An exposed strand edge poses a mixed chemical problem. Its backbone offers hydrogen bonds to any loop that can lie in register with it, while its side chains, some oily and some charged, each call for a different partner. The site on this LytTR family DNA-binding domain-containing protein from Lactobacillus combined such a strand with nearby loops and the end of a helix. Structures and binding outcomes were all predicted, and none was tested at the bench.

Target sequence: MIPVKYQDIYSLEVASRETNIYTENQQFSYHDRLSNMKANLPNYFIEASRSAIFNFNYIDHLELLDNWLIDVVLTNNYRIQISRRNIRNLKERLGI

Starting nanobody (VHH): QVQLVESGGGLVQAGGSLRLSCAASGRIIFFHYMGWFRQAPGKEREFVAAINWIGGSTYYADSVKGRFTISRDNAKNTVYLQMNSLKPEDTAVYYCAAYTAGSGGNLGDPKYSYWGQGTQVTVSS

Backbone model:
């Protein structure tokens, strides 16, 4: 059982064979793969890449990069680059 | 890098309506919080309305509640202010504002990170 409520999670990222779970101010390592955890995440989580998923409730803003990629910046100022294959879904989820 | 441009201001008779637009352009293509402020001659800038994207919450100054409506079109990165039942007291320059995390801004706080140049609204008797 993860040590935090899903609603408090800002992002999840791959760390070797574990998953790093980030909240507003804390980081936890969890002994499970992100791919396995993905099926149990609430629908307010958005895939950023194969290695990162974030909670859309904590989006602060989006930045357009020179190569037309997008960074998501969360309300705690953490930054996640969106992979090219995930940009369309991100835009659809946000209505942009 | 980031530009907010207001439009839709003008001269209108009391009781009339205007719709202001604020288009955001540049590197930031989505803001969680955007809002409107106004400044009349000889007065301090005051909060008018704000909107967040998550949850769609809207906030209004007491002086405009029931008359003004804020909305947004995320696809155009644009926020709107529908102003109905206009009064001479609504005469002011209207400014669009937005903020990002770490700017220290909050709803109704002049610490918004980005500001437009303003659009004049004049309400005649």
């Amino acid at each position: 059982m993860i040590p935090v409520k899903y609603q408090d999670i800002y992002s999840l990222e791959v760390a070797s064979r574990e998953t790093n779970i980030y909240t507003e101010n804390q980081q936890f390592s969890y002994h499970d793969r992100l791919s396995n955890m993905k099926a149990n995440l609430p629908n307010y989580f958005i895939e950023a890449s194969r290695s990162a998923i974030f909670n859309f409730n904590y989006i602060d803003h989006l930045e357009l990069l020179d190569n037309w990629l997008i960074d998501v910046v969360l309300t705690n100022n953490y930054r996640i680059q969106i992979s090219r294959r995930n940009i369309r879904n991100l835009k659809e989820r946000l209505g942009i | 890098q980031v530009q907010l441009v207001e439009s839709g201001g003008g001269l209108v008779q009391a009781g009339g309506s205007l719709r202001l637009s604020c288009a955001a352009s540049g590197r930031i293509i989505f803001f969680h919080y955007m809002g409107w402020f106004r400044q009349a001659p000889g007065k301090e800038r005051e909060f008018v309305a704000a909107i967040n994207w998550i949850g769609g919450s809207t906030y209004y100054a007491d002086s405009v509640k029931g008359r003004f409506t804020i909305s947004r079109d995320n696809a155009k990165n644009t926020v709107y202010l529908q102003m109905n039942s206009l009064k001479p007291e609504d005469t002011a320059v209207y400014y669009c504002a937005a903020y990002t995390a770490g700017s220290g801004g909050n709803l109704g706080d002049p610490k918004y990170s980005y500001w437009g140049q303003g659009t004049q609204v004049t309400v005649s008797s």

Residues were numbered sequentially along each chain, with no antibody scheme. In the starting model, the nanobody's CDR1 ran along the target's strand, making backbone hydrogen bonds to its D60, L62 and L64. CDR2 lay against target F56, N57 and L94, framework residues N74 and A75 bonded to the backbone of target L94 and G95, and CDR3 reached target D60, H61 and T75. Every substitution was made in the binder, and each candidate was compared with the working design, the best one up to that point.

The first candidate was I28F, at a CDR1 isoleucine that rested against target H61. Predicted binding suffered badly. The variant could not be placed on the target with confidence, so it had no contacts to interpret. A rigid aromatic ring may have been too bulky for a position so near the paired backbones.

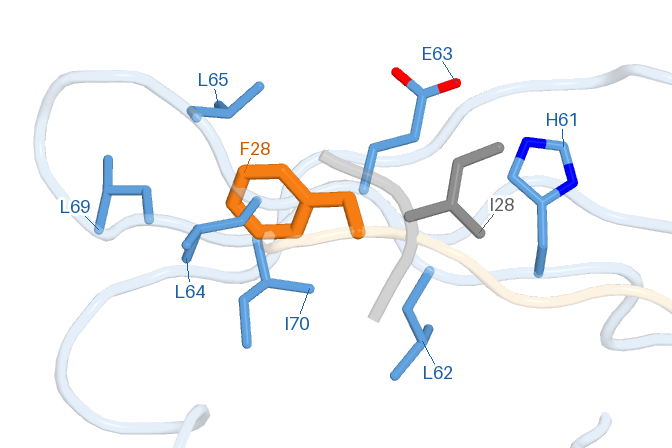
I28F laid onto the earlier design's pose near target H61, L62 and E63, with the old side chain gray, the new one orange and the target's residues blue. Here and below, any dashes link polar atoms that lie close in one sampled model; the description keeps to bonds found in a majority of the models.

R27Y/T100Y altered both CDR1 and CDR3. Binder R27 had formed a salt bridge with target E63 and a backbone hydrogen bond with target L64, while binder T100 had leaned on target H61. With both substitutions applied, binding was expected to fall steeply. No reliable pose emerged. Losing the positive charge and crowding the target histidine were both plausible causes, and the pair could not distinguish them.

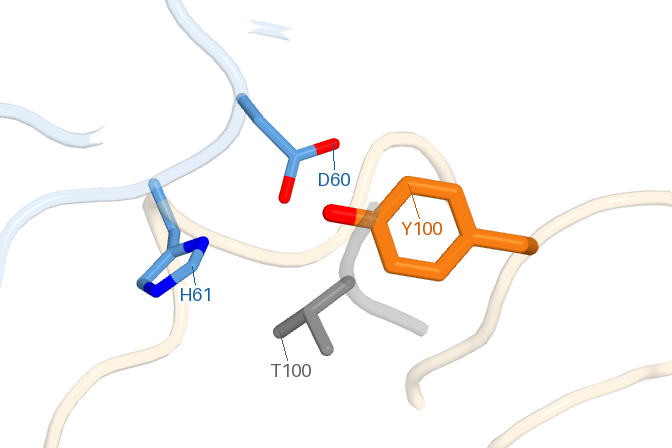
T100Y superimposed on the earlier design's pose, beside target D60 and H61.

I28V/W53L shortened the side chain against target H61 and replaced a CDR2 tryptophan that had packed on target F56 and L94 and hydrogen-bonded to the L94 backbone. This variant looked like a better binder in the prediction and became the working design. V28 kept the contact with target H61, L53 made no lasting contact, and binder H32 gained a hydrogen bond to the backbone of target I59. Smaller side chains may have let the loops settle more comfortably, though this candidate alone could not divide the credit.

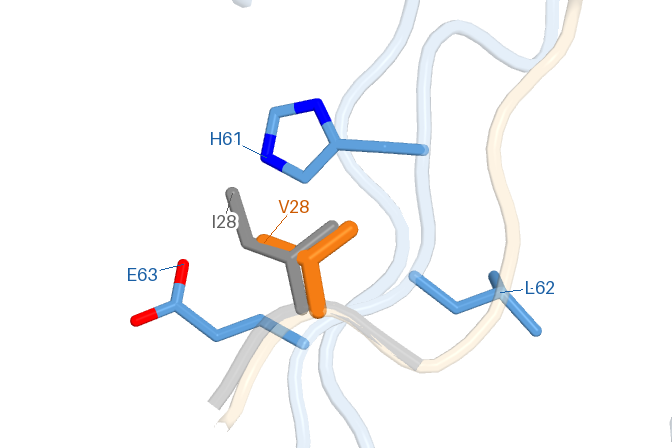
I28V with target H61, L62 and E63.

Next came F30L/I54M. In the working design, F30 of CDR1 lay in a hydrophobic patch formed by target I59, L62, L94 and I96, and I54 of CDR2 sat against target F56. Modelled in complex, the variant was seemingly a weaker binder. L30 kept the backbone hydrogen bond and packing with target L62 but left the rest of the patch, and M54 moved from target F56 to L94. With both hydrophobic contacts rearranged at once, the loss could not be assigned to either.

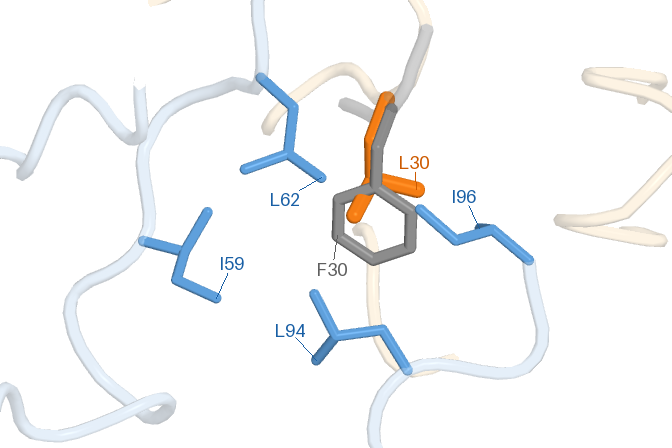
F30L among target I59, L62, L94 and I96.

H32K replaced a CDR1 histidine that packed on target D60, paired with its backbone, and also bonded to the backbone of target I59. Under this substitution, the predicted interface became neither stronger nor weaker, and the histidine stayed. K32 preserved the packing and backbone bond at target D60 and reached the backbone of target N57 in place of I59. It formed no salt bridge with the aspartate, so the lysine probably just traded one hydrogen bond for another.

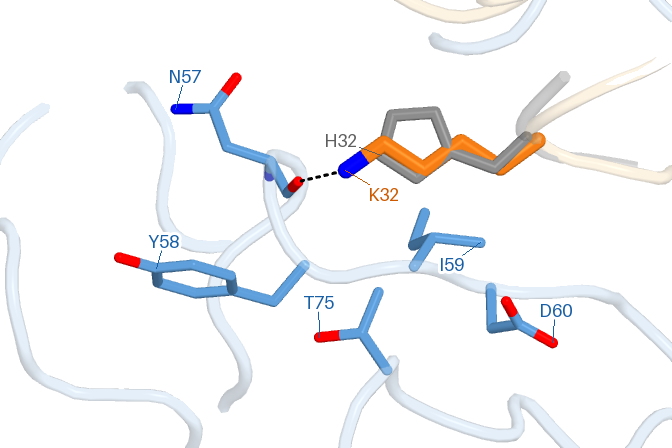
H32K near target N57, I59 and D60.

N52R/D109P changed a CDR2 and a CDR3 residue, neither of which had been in steady contact with the target. Computed binding deteriorated sharply. R52 gained a hydrogen bond to the backbone of target N57 and P109 stayed clear of the target, so the contacts did not explain the loss. Proline restricts the backbone and arginine needs room, and either could have disturbed the loops.

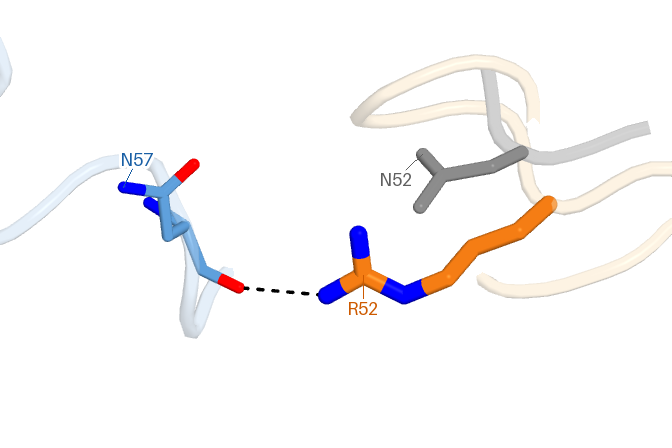
N52R and target N57.

Y99M replaced a CDR3 tyrosine that had no persistent contact with the target. With methionine there, binding was predicted to go down. M99 only grazed target D60, which offered no clear reason for the decline. Any effect may have been indirect, through the shape of CDR3.

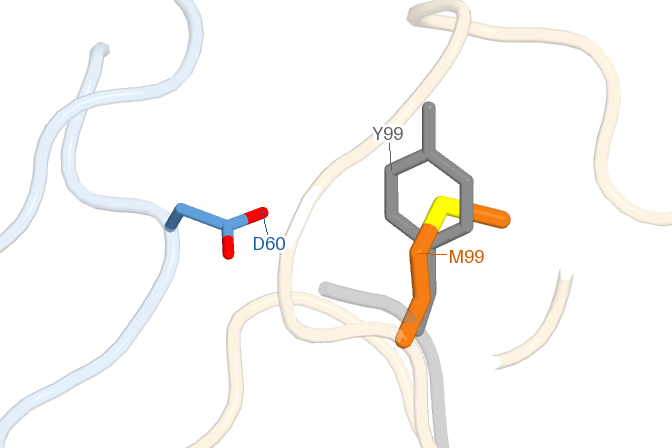
Y99M beside target D60.

F31Y/Y99E added a hydroxyl to a CDR1 phenylalanine that brushed target D60 and H61, and put an acid in place of the same CDR3 tyrosine. The variant looked like a far worse predicted binder than the working design. Its placement was too uncertain to give contacts. A glutamate near target D60 could have been repelled, but the hydroxyl on binder residue 31 could also have been at fault.

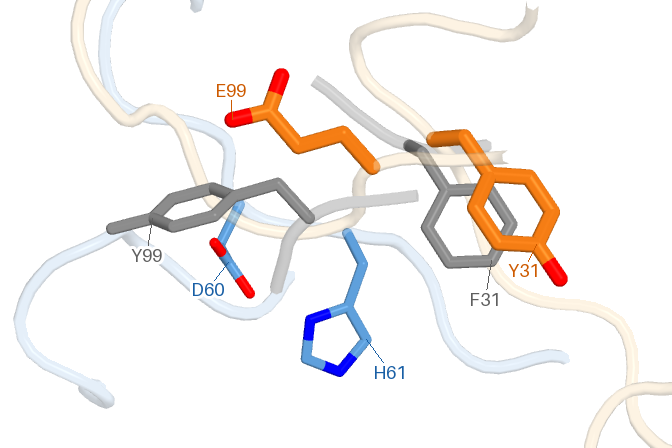
F31Y and Y99E with target D60 and H61.

F31S/I54T made two hydrophobic residues small and polar: F31, at the fringe of target D60 and H61, and I54, against target F56. In the model, this was seemingly a much weaker binder, and it found no dependable position on the target. Threonine would offer less nonpolar surface to the target's ring, and serine might no longer support CDR1 as phenylalanine had. Neither effect was isolated.

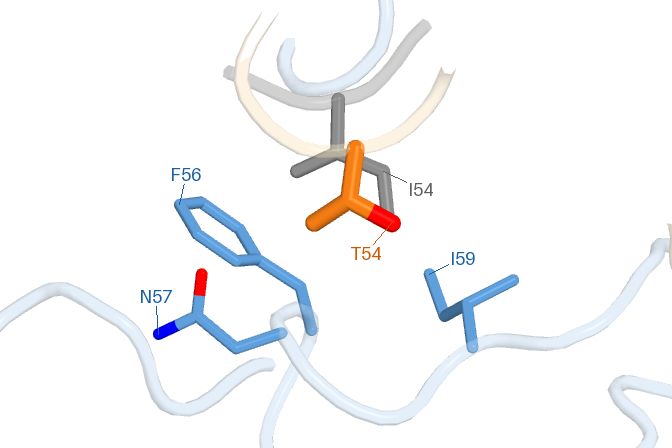
I54T laid onto the earlier design's pose, near target F56, N57 and I59.

L53W restored the original tryptophan at a CDR2 position where leucine had no steady target contact. Under this reversal, the computed interface became far weaker. W53 did not recover its starting contacts with target F56 and L94. Alongside V28, then, leucine was strongly preferred, which suggested that W53L had contributed to the earlier gain. The contacts did not show why, although the large ring may have interfered with how the loops sat together.

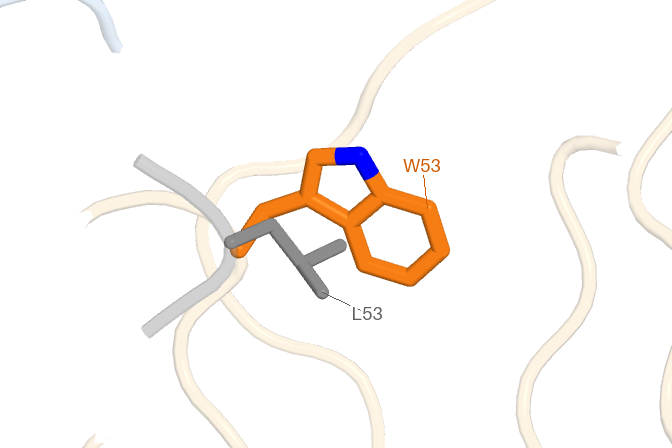
L53W, with no target residue near enough to be drawn.

R27S/I54E removed the arginine whose backbone bonded to target L64, and placed a charge at the position packed against target F56. Predicted binding suffered heavily, and no trustworthy complex was obtained. Serine could not supply a positive charge near target E63, and glutamate would be a poor partner for a phenyl ring. Either could have been responsible.

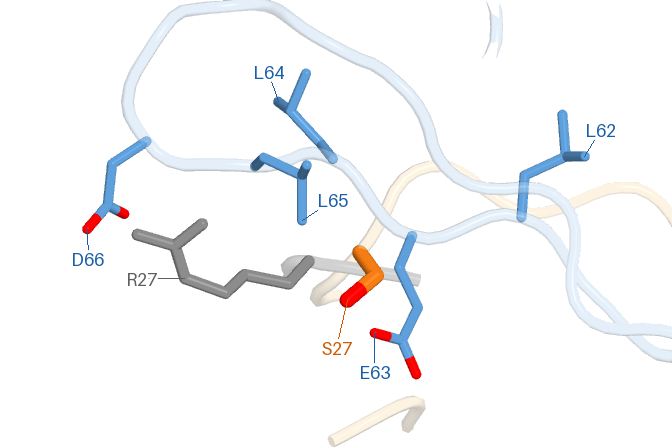
R27S along target L62, E63, L64, L65 and D66.

I54V/G102K trimmed the isoleucine on target F56 and gave a long, charged side chain to a CDR3 glycine that just reached target T75. With the pair applied, binding was expected to drop. V54 still packed on target F56, K102 skimmed target D60, T75 and N77, and binder T100 gained packing on target D60. These extra contacts did not account for a loss, which might have come from the smaller hydrophobic side chain or from giving up glycine's backbone freedom.

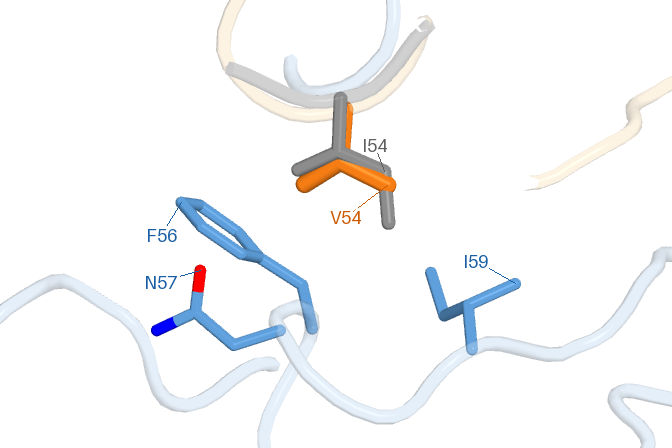
I54V near target F56, N57 and I59.

Y99I returned to the CDR3 tyrosine that stood off from the target. The variant looked like neither a better nor a worse binder in the prediction, and it was not adopted. I99 lightly touched target D60, just as methionine had. The aromatic ring was apparently dispensable, but the contacts did not reveal why isoleucine was tolerated and methionine was not.

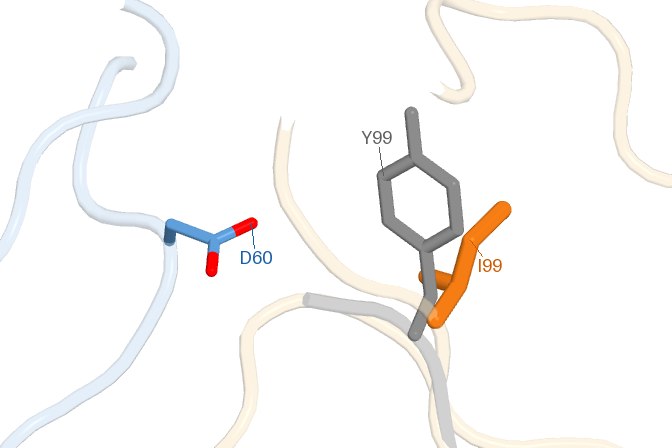
Y99I beside target D60.

F30V/Y99H put a short, branched residue into the patch of target I59, L62, L94 and I96, and a histidine at the non-contacting CDR3 position. The modelled complex suggested a much weaker binder. V30 kept its backbone bond to target L62 and packed on target L62 and I96, while H99 made no steady contact. Binder H32 exchanged its bond to the target I59 backbone for one to target D60. Valine may have been too short for the patch, or histidine unsuitable within CDR3.

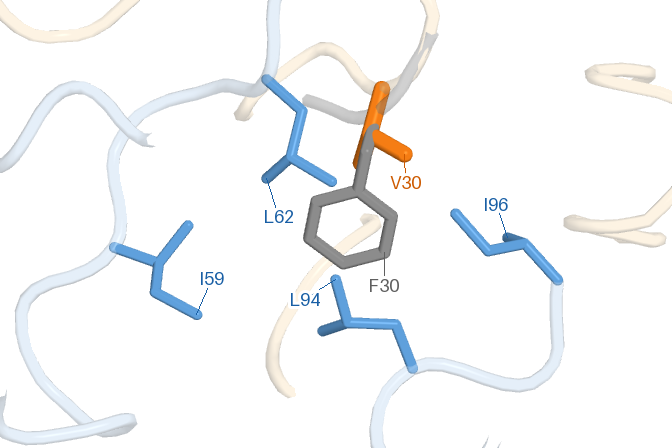
F30V among target I59, L62, L94 and I96.

F30L was then made alone, replacing the phenylalanine that spanned target I59, L62, L94 and I96. The predicted interface became stronger, and this candidate became the working design. L30 retained the backbone bond to target L62 and packed on target L62 and L94, while framework residue A75 gained packing on target I96. Leucine may have filled enough of the patch while letting the framework approach more closely. The result also pointed to I54M as the liability in F30L/I54M, at least in that combination.

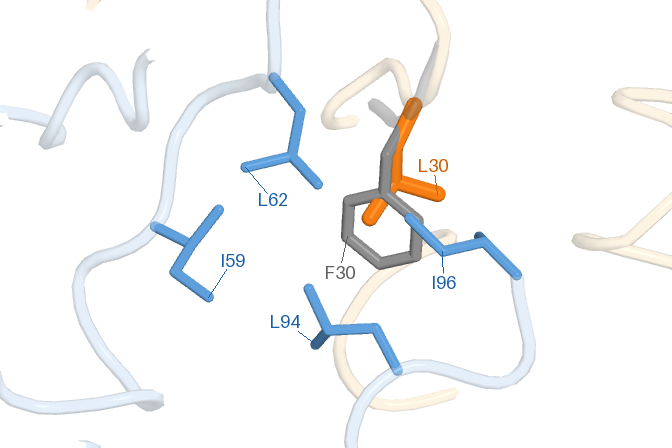
F30L with target I59, L62, L94 and I96.

V28A/L30G cut back the valine against target H61 and the leucine against target L62 and L94. Computed binding fell a long way, and the variant had no well-defined pose. Both substitutions removed nonpolar surface, and glycine probably also loosened the backbone that paired with the target's strand. Their separate shares remained unknown.

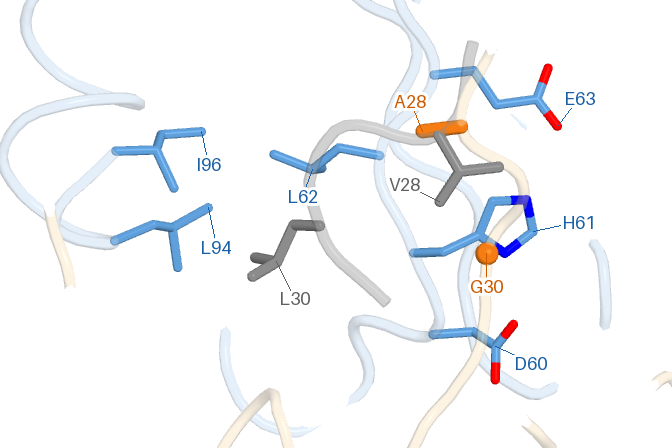
L30G and V28A superimposed on the earlier design's pose, near target H61, L62, L94 and I96.

The best design overall carried I28V/F30L/W53L. It was predicted to bind far better than the starting nanobody, although its modelled interface was only moderately confident.

Final sequence: QVQLVESGGGLVQAGGSLRLSCAASGRVILFHYMGWFRQAPGKEREFVAAINLIGGSTYYADSVKGRFTISRDNAKNTVYLQMNSLKPEDTAVYYCAAYTAGSGGNLGDPKYSYWGQGTQVTVSS

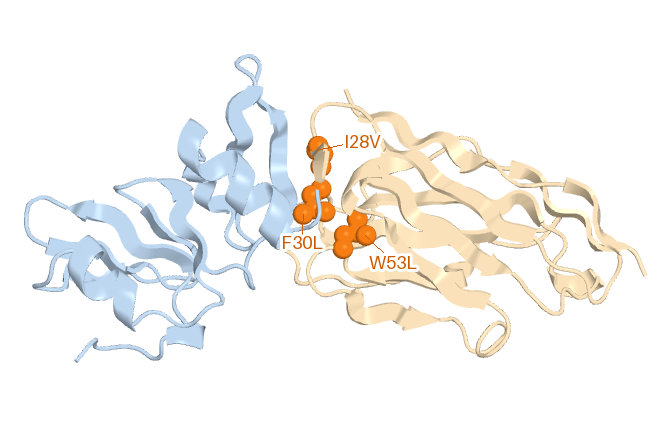
The whole final complex, with the target pale blue, the binder pale orange and the side chains that differ from the start as orange spheres.

The predictions favored a binder whose CDR1 paired with the target's strand, through the backbones of R27, I29, L30 and H32, and carried medium-sized aliphatic side chains. Valine at binder position 28 suited target H61, I29 covered target L62 and I70, and leucine at 30 suited target L62 and L94. Arginine at 27 supplied a salt bridge to target E63, and histidine or lysine served at 32 beside target D60. In CDR2, the models favored leucine at 53 and retained isoleucine at 54 against target F56 and I59, though positions 27 and 54 were only ever changed alongside others. Framework N74 and A75 held the target's C-terminal end, while T100 and A101 of CDR3 met target H61 and D60.

The clearest things to avoid were phenylalanine at binder position 28, tryptophan at 53 and, less severely, methionine at 99. Paired substitutions also argued against stripping 28 and 30 down together or making 54 polar. Added contacts alone were a poor guide, and the predictions favored side chains large enough to cover the target's hydrophobic surface without crowding it.